# Exploring a nanobody interface with cystatin C

The nanobody covers a patch of cystatin C, a cysteine protease inhibitor, made up of one side of a helix, the neighboring strands and their loops. The target sequence comes from Sauria and may represent a single domain.

Target: RKGRSPVMWHEEGVQRALQFAMSEYNKASNDKFASRVAEVIQAKKQIVSGIRYILDVKVGRTTCTKSAPDMANHLTCNFVVYTIPWQNKISLVNNKCQ

Starting nanobody: AVQLQASGGGFVQPGGSLRLSCAASGFTSSIFWMGWFRQAPGKEREFVSAILVDDGSTYYADSVKGRFTISRDNSKNTVYLQMNSLRAEDTATYYCAAGPWQPSTGGTYHYWGQGTQVTVSS

Co-folded model of the target and the binder:
């Protein structure tokens, strides 16, 4: 109940949170090529005063006009997105990649 | 556009119960959450409760936890607020609200219904 619950990666909230996290990741990157999610390892959701999305993903660079991510060369990232939609608040509270 | 129609308000004695309903119509595909706010005379509008469209998760303000229950019908166009153990401080105009996960640029943060009055008095 207070803990983290698994969620399906295709749920709207998870997809939106990944889009937000990747937008913030790409804005902060000095790489000339944008990165995209290559794989969702797991997604979890935590009910607090709002919604915490805990997202473990593989992220790969795109290197051409058709933006398929590099499946052989990727980072493994943990993103935590916190949102309170009814207060219009959203933040990326963890952004760790290896 | 999304239209929200709230109903179910009334007069009730302390300790009593009321059930509010809110029906959504129009272009509802943009809605990620539905919920309730309230505003007492001379006070700012405050959050009461919300329910998520994708998995039905529920959220409550601390002042109503354990007394109020939000739910959503099988058609998914109507939400309810069951209000139990009502107190004088719950007296307010209750507004149904709905909105997206995150508004697009220039988009609407919230859709609002008209209010329904809840009065808790001896």
């Amino acid at each position: 109940r207070k803990g983290r619950s698994p969620v399906m990666w295709h749920e709207e909230g998870v997809q939106r949170a990944l889009q937000f996290a990747m937008s913030e990741y790409n804005k902060a990157s000095n790489d000339k090529f944008a990165s995209r999610v290559a794989e969702v390892i797991q997604a979890k959701k935590q009910i607090v005063s709002g919604i915490r999305y805990i997202l473990d993903v593989k992220v790969g660079r795109t290197t051409c006009t058709k933006s398929a991510p590099d499946m052989a060369n990727h980072l493994t990232c943990n993103f935590v997105v916190y949102t309170i939609p009814w207060q219009n608040k959203i933040s990326l509270v963890n952004n760790k990649c290896q | 556009a999304v239209q929200l129609q709230a109903s179910g308000g009334g007069f009730v004695q302390p300790g009593g119960s009321l059930r509010l309903s809110c029906a959504a119509s129009g272009f509802t595909s943009s809605i990620f959450w539905m919920g309730w706010f309230r505003q007492a005379p001379g006070k700012e509008r405050e959050f009461v409760s919300a329910i998520l469209v994708d998995d039905g998760s529920t959220y409550y303000a601390d002042s109503v936890k354990g007394r109020f229950t939000i739910s959503r019908d099988n058609s998914k166009n109507t939400v309810y607020l069951q209000m139990n153990s009502l107190r004088a401080e719950d007296t307010a105009t209750y507004y149904c609200a709905a909105g997206p996960w995150q508004p697009s640029t220039g988009g609407t943060y919230h859709y609002w219904g008209q209010g329904t009055q809840v009065t808790v008095s001896s």

All structures and binding effects described here come from computation rather than measurement. Numbering runs sequentially along each chain and follows no antibody scheme. Each trial makes a replacement in the parent sequence, the best binder so far, and is judged against it.

## Trial 1: p.Leu52Tyr

What happens when Leu52 in CDR2 becomes tyrosine?

Predicted affinity decreases sharply. Leucine rests against target Ile51, whereas the tyrosine variant has no reliable placement. A bulky phenol may not fit this hydrophobic contact.

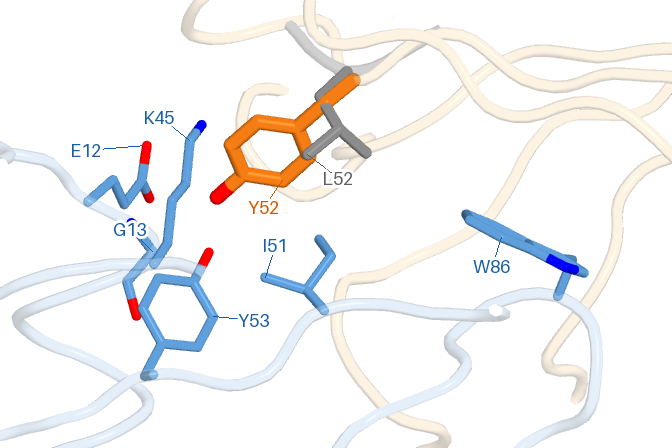
Binder p.Leu52Tyr, with the old side chain gray, the new one orange and target residues, including Ile51, Tyr53 and Trp86, blue. These views use one predicted model apiece and draw its polar contacts as dashes; the description keeps to bonds found in a majority of the models.

## Trial 2: p.Leu52Asp

How does aspartate fare at the same position?

It is predicted to be severely damaging. No dependable complex emerges, perhaps because a charge is costly to bury beside target Ile51, where leucine offers hydrocarbon.

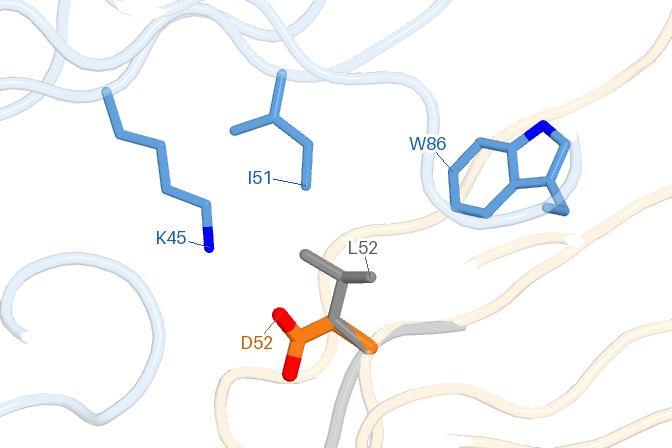
The p.Leu52Asp variant laid onto the parent pose, beside target Lys45, Ile51 and Trp86.

## Trial 3: p.Phe32Asp

What does aspartate do in place of Phe32 in CDR1?

Computed binding goes down steeply. The ring lies against Glu12 and Gly13 of the target helix, and the variant cannot be placed with confidence. Lost ring surface and an acid near Glu12 could both contribute.

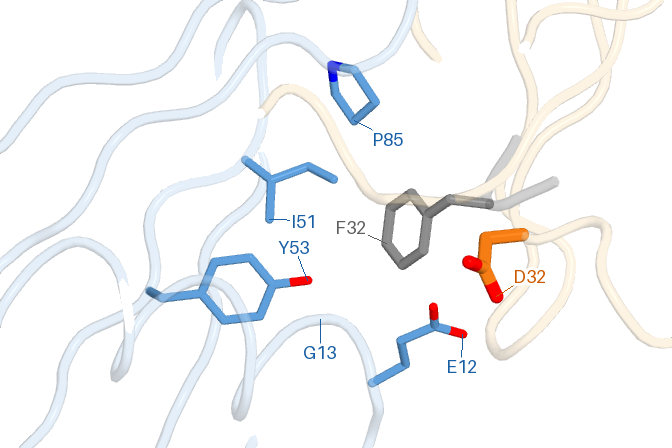
Binder p.Phe32Asp near target Glu12, Gly13 and Tyr53.

## Trial 4: p.Asp55Trp

What follows from exchanging Asp55 in CDR2 for tryptophan?

The replacement is expected to hurt. Aspartate forms a salt bridge with target Lys45, despite sitting near the like-charged Glu11. The variant docks differently, with tryptophan against target Val37, Ala38, Gly60 and Met71, so the salt bridge may help orient the binder.

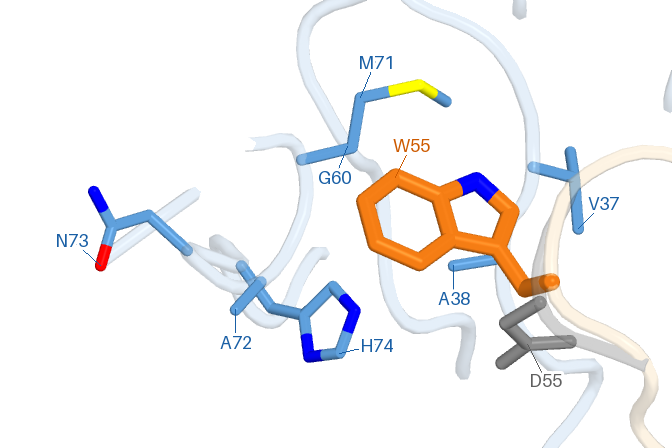
Binder p.Asp55Trp near target Val37, Ala38, Gly60 and Met71, with the old binder laid onto the new pose.

## Trial 5: p.Leu52Phe

How does phenylalanine compare with the binder's Leu52?

Predicted affinity decreases greatly. Leucine's contact with target Ile51 gives way to an uncertain placement. Since phenylalanine is also hydrophobic, size and shape probably matter here too.

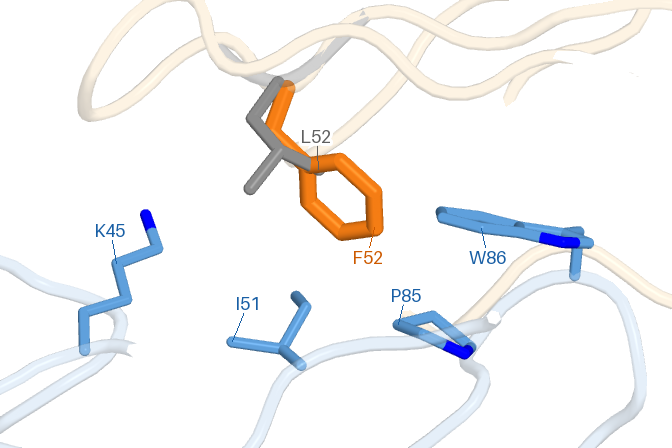
The p.Leu52Phe variant superposed on the parent pose, near target Ile51, Pro85 and Trp86.

## Trial 6: p.Thr58Lys

What is the effect of lysine at Thr58 in CDR2?

It is predicted to be tolerated, with no real gain, and threonine stays. Both residues merely graze target Ile47, which may explain why the added length and charge matter little.

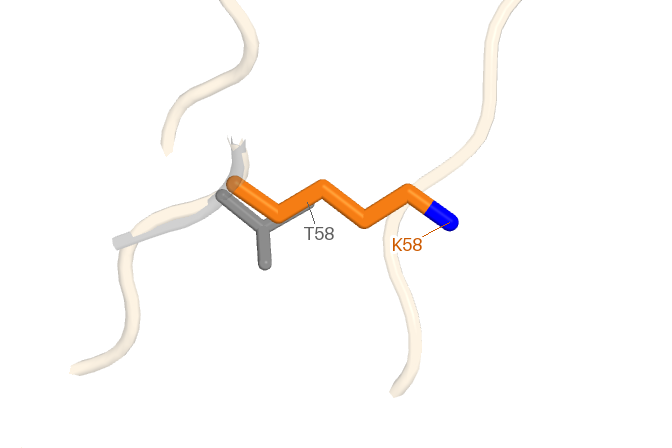
Binder p.Thr58Lys, with no target residue close enough to draw.

## Trial 7: p.Tyr59Arg

What if Tyr59 in CDR2 becomes arginine?

This is expected to hurt badly. Tyrosine spans target Ile47, Gly50, Ile51 and Trp86, while arginine yields no trustworthy complex. This largely nonpolar surface seems to suit a ring better than a flexible, charged chain.

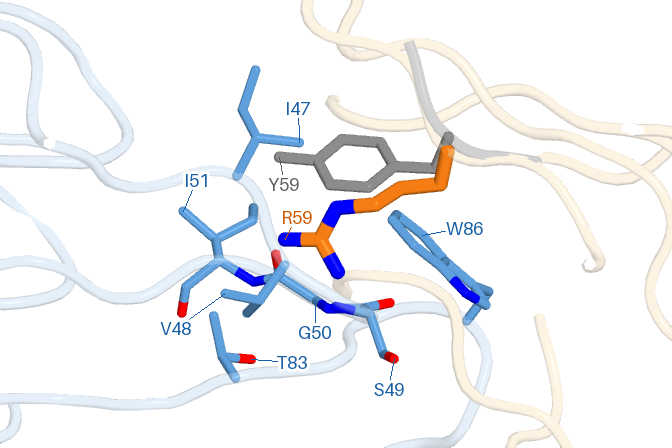
The p.Tyr59Arg variant laid onto the parent pose, beside target Ile47, Gly50, Ile51 and Trp86.

## Trial 8: p.Trp101His

How does the binder respond to histidine at Trp101 in CDR3?

Computed binding goes down. Tryptophan touches target Arg16, Ala17 and Phe20 on the helix and Tyr53, Val81, Thr83 and Ile90 on the strands, and it hydrogen-bonds to Tyr53. Histidine keeps that bond but packs only against Gly13 and Arg16, probably underfilling the site. Binder Gln102 gains contact with target Arg16, but binder Asp54 loses its salt bridge to target Lys45.

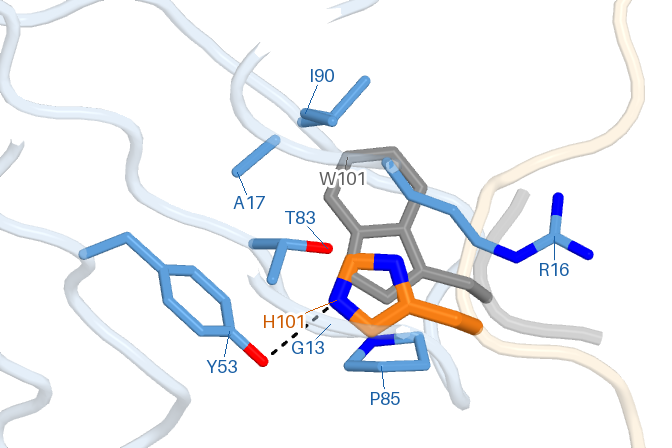
Binder p.Trp101His among target Gly13, Arg16, Tyr53 and Ile90.

## Trial 9: p.Trp33Thr

What comes of replacing Trp33 in CDR1 with threonine?

Predicted affinity decreases steeply. The indole lies against Pro85 and Trp86 in a target loop, and without it the docking is unreliable. Threonine is probably too short to cover those rings.

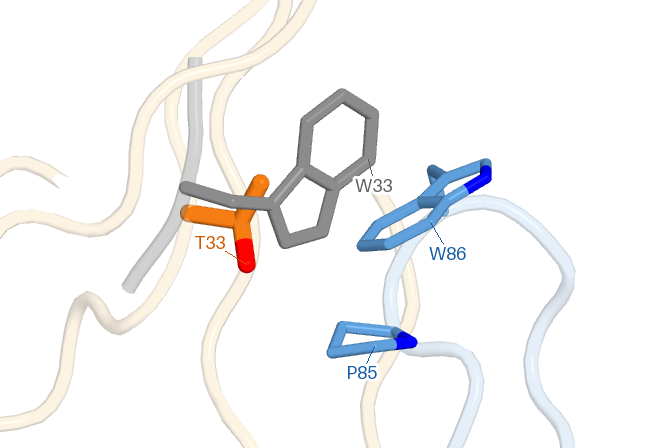
Binder p.Trp33Thr beside target Pro85 and Trp86.

## Trial 10: p.Trp101Glu

How does glutamate perform in place of the binder's Trp101?

It is predicted to be highly damaging. No convincing complex forms. Glutamate might seem a partner for target Arg16, but it likely cannot replace the indole's broad nonpolar contact with helix and strands.

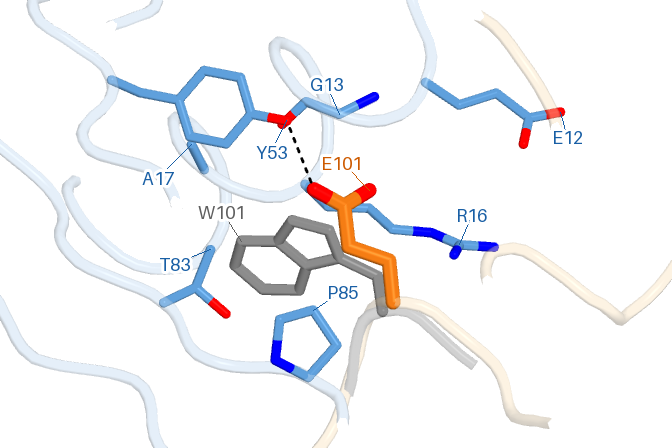
Binder p.Trp101Glu near target Glu12, Arg16 and Tyr53.

## Trial 11: p.His110Arg

What happens when His110 in CDR3 becomes arginine?

Computed binding goes up, and Arg110 enters the parent sequence. Both residues touch target Trp86 and hydrogen-bond to its backbone. The difference appears next door, where binder Tyr109 gains contacts with target Trp86 and Gln87. Arginine may help seat this stretch of CDR3 against the target loop.

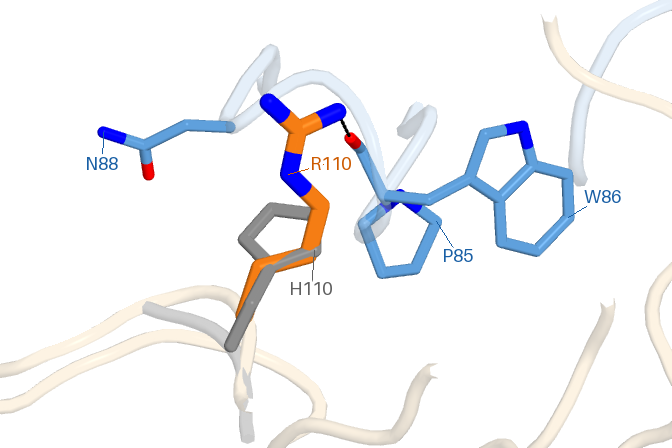
Binder p.His110Arg beside target Pro85, Trp86 and Asn88.

## Trial 12: p.Ser57Thr

What does threonine do at Ser57 in CDR2?

Predicted affinity is essentially unchanged, so serine stays. In the current parent sequence, serine hydrogen-bonds to target Lys45. Threonine keeps this bond and adds contact with target Ile47, while binder Tyr59 gains a hydrogen bond to the backbone of target Gly50. The contacts do not explain why these additions bring no benefit.

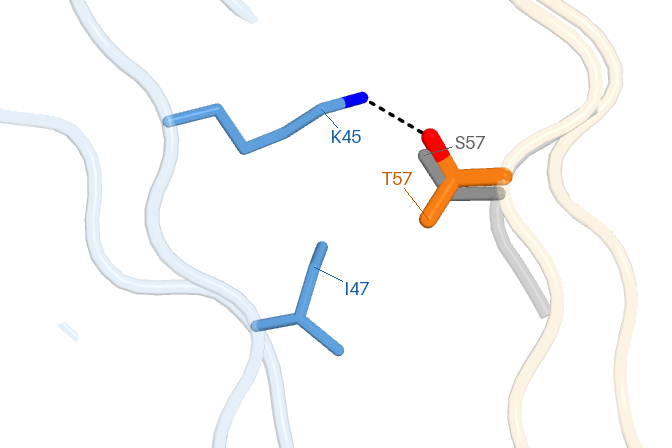
Binder p.Ser57Thr next to target Lys45 and Ile47.

## Trial 13: p.Gln102Met

How does methionine compare with Gln102 in CDR3?

Computed binding holds steady, and the replacement is not kept. Glutamine only brushes target Phe20 and Ile90, whereas the more hydrophobic methionine settles against both. Binder Pro103 loses contact with target Asn88, however, which may cancel the gain.

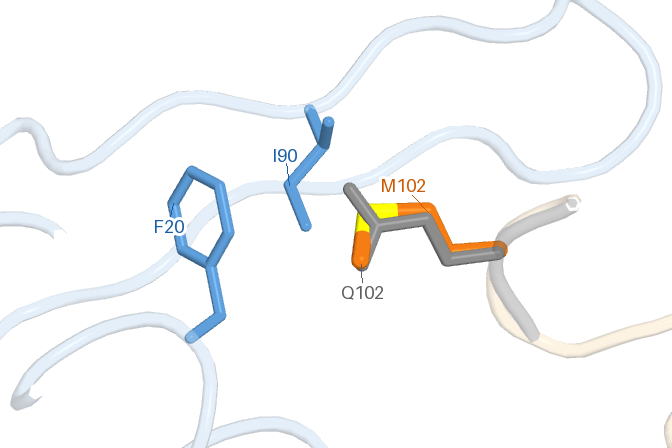
Binder p.Gln102Met beside target Phe20 and Ile90.

## Trial 14: p.Trp101Gln

What if glutamine takes the place of the binder's Trp101?

Predicted affinity decreases sharply. Glutamine touches target Gly13 and Arg16 and hydrogen-bonds to the Gly13 backbone, but tryptophan's strand contacts vanish. Binder Asp54 also loses its own bond to that backbone. Together with histidine and glutamate, this suggests that polar groups cannot substitute for the large indole.

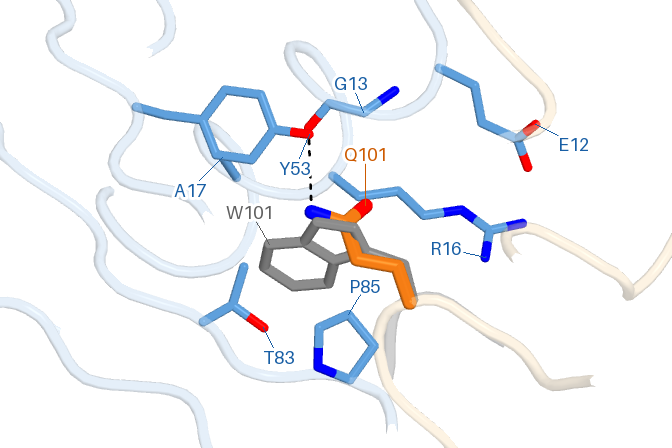
Binder p.Trp101Gln near target Gly13, Arg16, Tyr53 and Thr83.

## Trial 15: p.Ala50Trp

What is the effect of tryptophan at Ala50 in CDR2?

It is predicted to be tolerated but offers no advantage, so alanine remains. Tryptophan keeps alanine's contact with target Trp86 and also reaches Ile47. Binder Tyr59 trades target Ile51 and Trp86 for Val48 and Ser49, and binder Phe47 loses target Trp86. The extra bulk seems mostly to redistribute the packing.

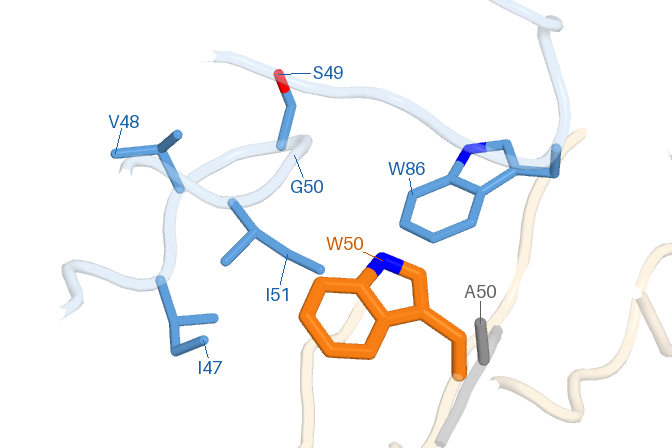
Binder p.Ala50Trp among target Ile47, Ile51 and Trp86.

## Trial 16: p.Tyr109Phe

What follows from changing Tyr109 in CDR3 to phenylalanine?

Computed binding stays about level, and tyrosine is retained. Either ring lies against target Trp86, Gln87 and Asn88, suggesting that the hydroxyl contributes little.

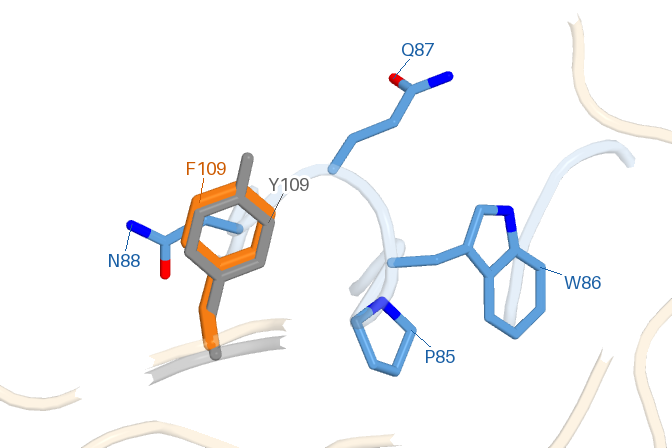
Binder p.Tyr109Phe alongside target Trp86, Gln87 and Asn88.

## Trial 17: p.Asp54His

How does histidine fare at Asp54 in CDR2?

It is expected to hurt. Aspartate forms a salt bridge with target Lys45 and a hydrogen bond to the Gly13 backbone, while histidine only skims Glu11, Glu12 and Gly13. Those bonds apparently outweigh any repulsion between aspartate and target Glu11.

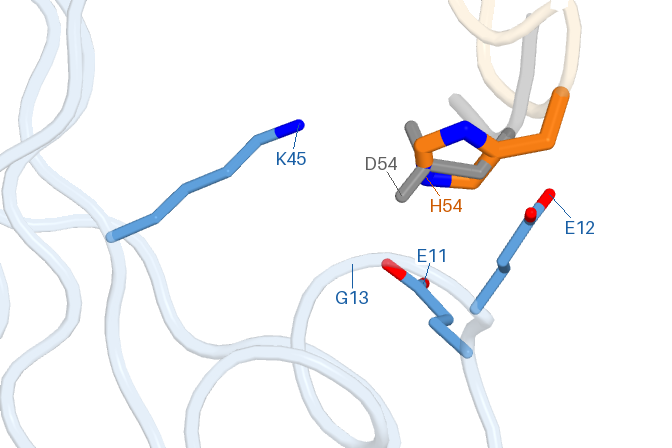
Binder p.Asp54His near target Glu11, Gly13 and Lys45.

## Trial 18: p.Phe32Leu

What does leucine do in place of the binder's Phe32?

Computed binding goes down a long way. Unlike the ring, which covers target Glu12 and Gly13, leucine makes no lasting contact. Binder Asp54 also loses its bond to target Gly13, and binder Trp101 loses target Phe20 and Val81. Given the aspartate result as well, the flat ring may be needed to steady the surrounding interface.

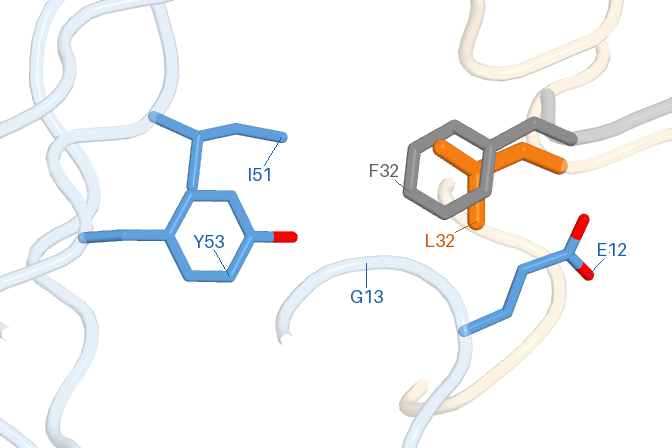
Binder p.Phe32Leu near target Glu12, Gly13, Ile51 and Tyr53.

## Trial 19: p.Tyr59Phe

What happens when the binder's Tyr59 becomes phenylalanine?

Predicted affinity increases, and Phe59 joins the parent sequence. The ring keeps target Ile47, Gly50, Ile51 and Trp86 and adds Ser49, while binder Ser57 gains contact with target Ile47. Removing the hydroxyl may let the ring sit more snugly on this nonpolar patch, consistent with the arginine result.

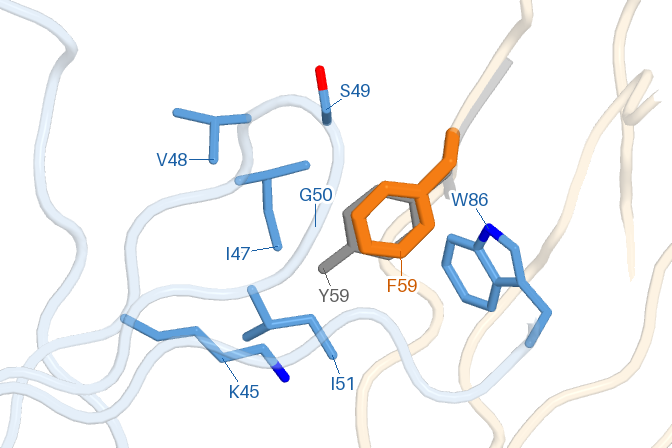
Binder p.Tyr59Phe beside target Ile47, Ser49, Gly50, Ile51 and Trp86.

## The resulting design

The best design overall is p.Tyr59Phe/p.His110Arg. Its computed binding is far better than that of the starting nanobody, though confidence in the modelled interface is moderate.

Final nanobody: AVQLQASGGGFVQPGGSLRLSCAASGFTSSIFWMGWFRQAPGKEREFVSAILVDDGSTFYADSVKGRFTISRDNSKNTVYLQMNSLRAEDTATYYCAAGPWQPSTGGTYRYWGQGTQVTVSS

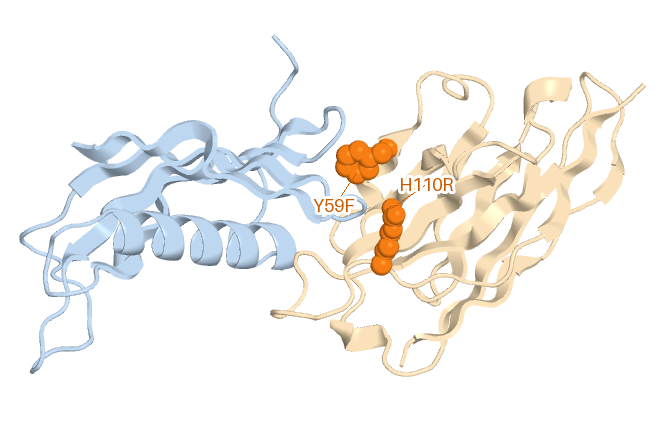
The whole complex, with the target pale blue, the binder pale orange and the p.Tyr59Phe/p.His110Arg side chains as orange spheres.

## What this target wants from a binder

The predictions favor a largely aromatic binder surface. Trp101 bridges the target's helix and strands, Phe32 rests on the helix, Trp33 covers target Pro85 and Trp86, and Phe59 lies along the target stretch from Ile47 to Ile51. Beside target Trp86, arginine is preferred to histidine at binder position 110, with either tyrosine or phenylalanine at 109.

In CDR2, the predictions favor leucine at 52 against target Ile51, and aspartates at 54 and 55 facing target Lys45. Binder positions 50, 57, 58 and 102 accept the replacements tried, but extra contacts there bring no computed gain.

The changes to avoid in the binder are smaller or nonaromatic side chains at 32, 33 and 101, a ring or an acid at 52, a positive charge at 59, and loss of either CDR2 salt bridge.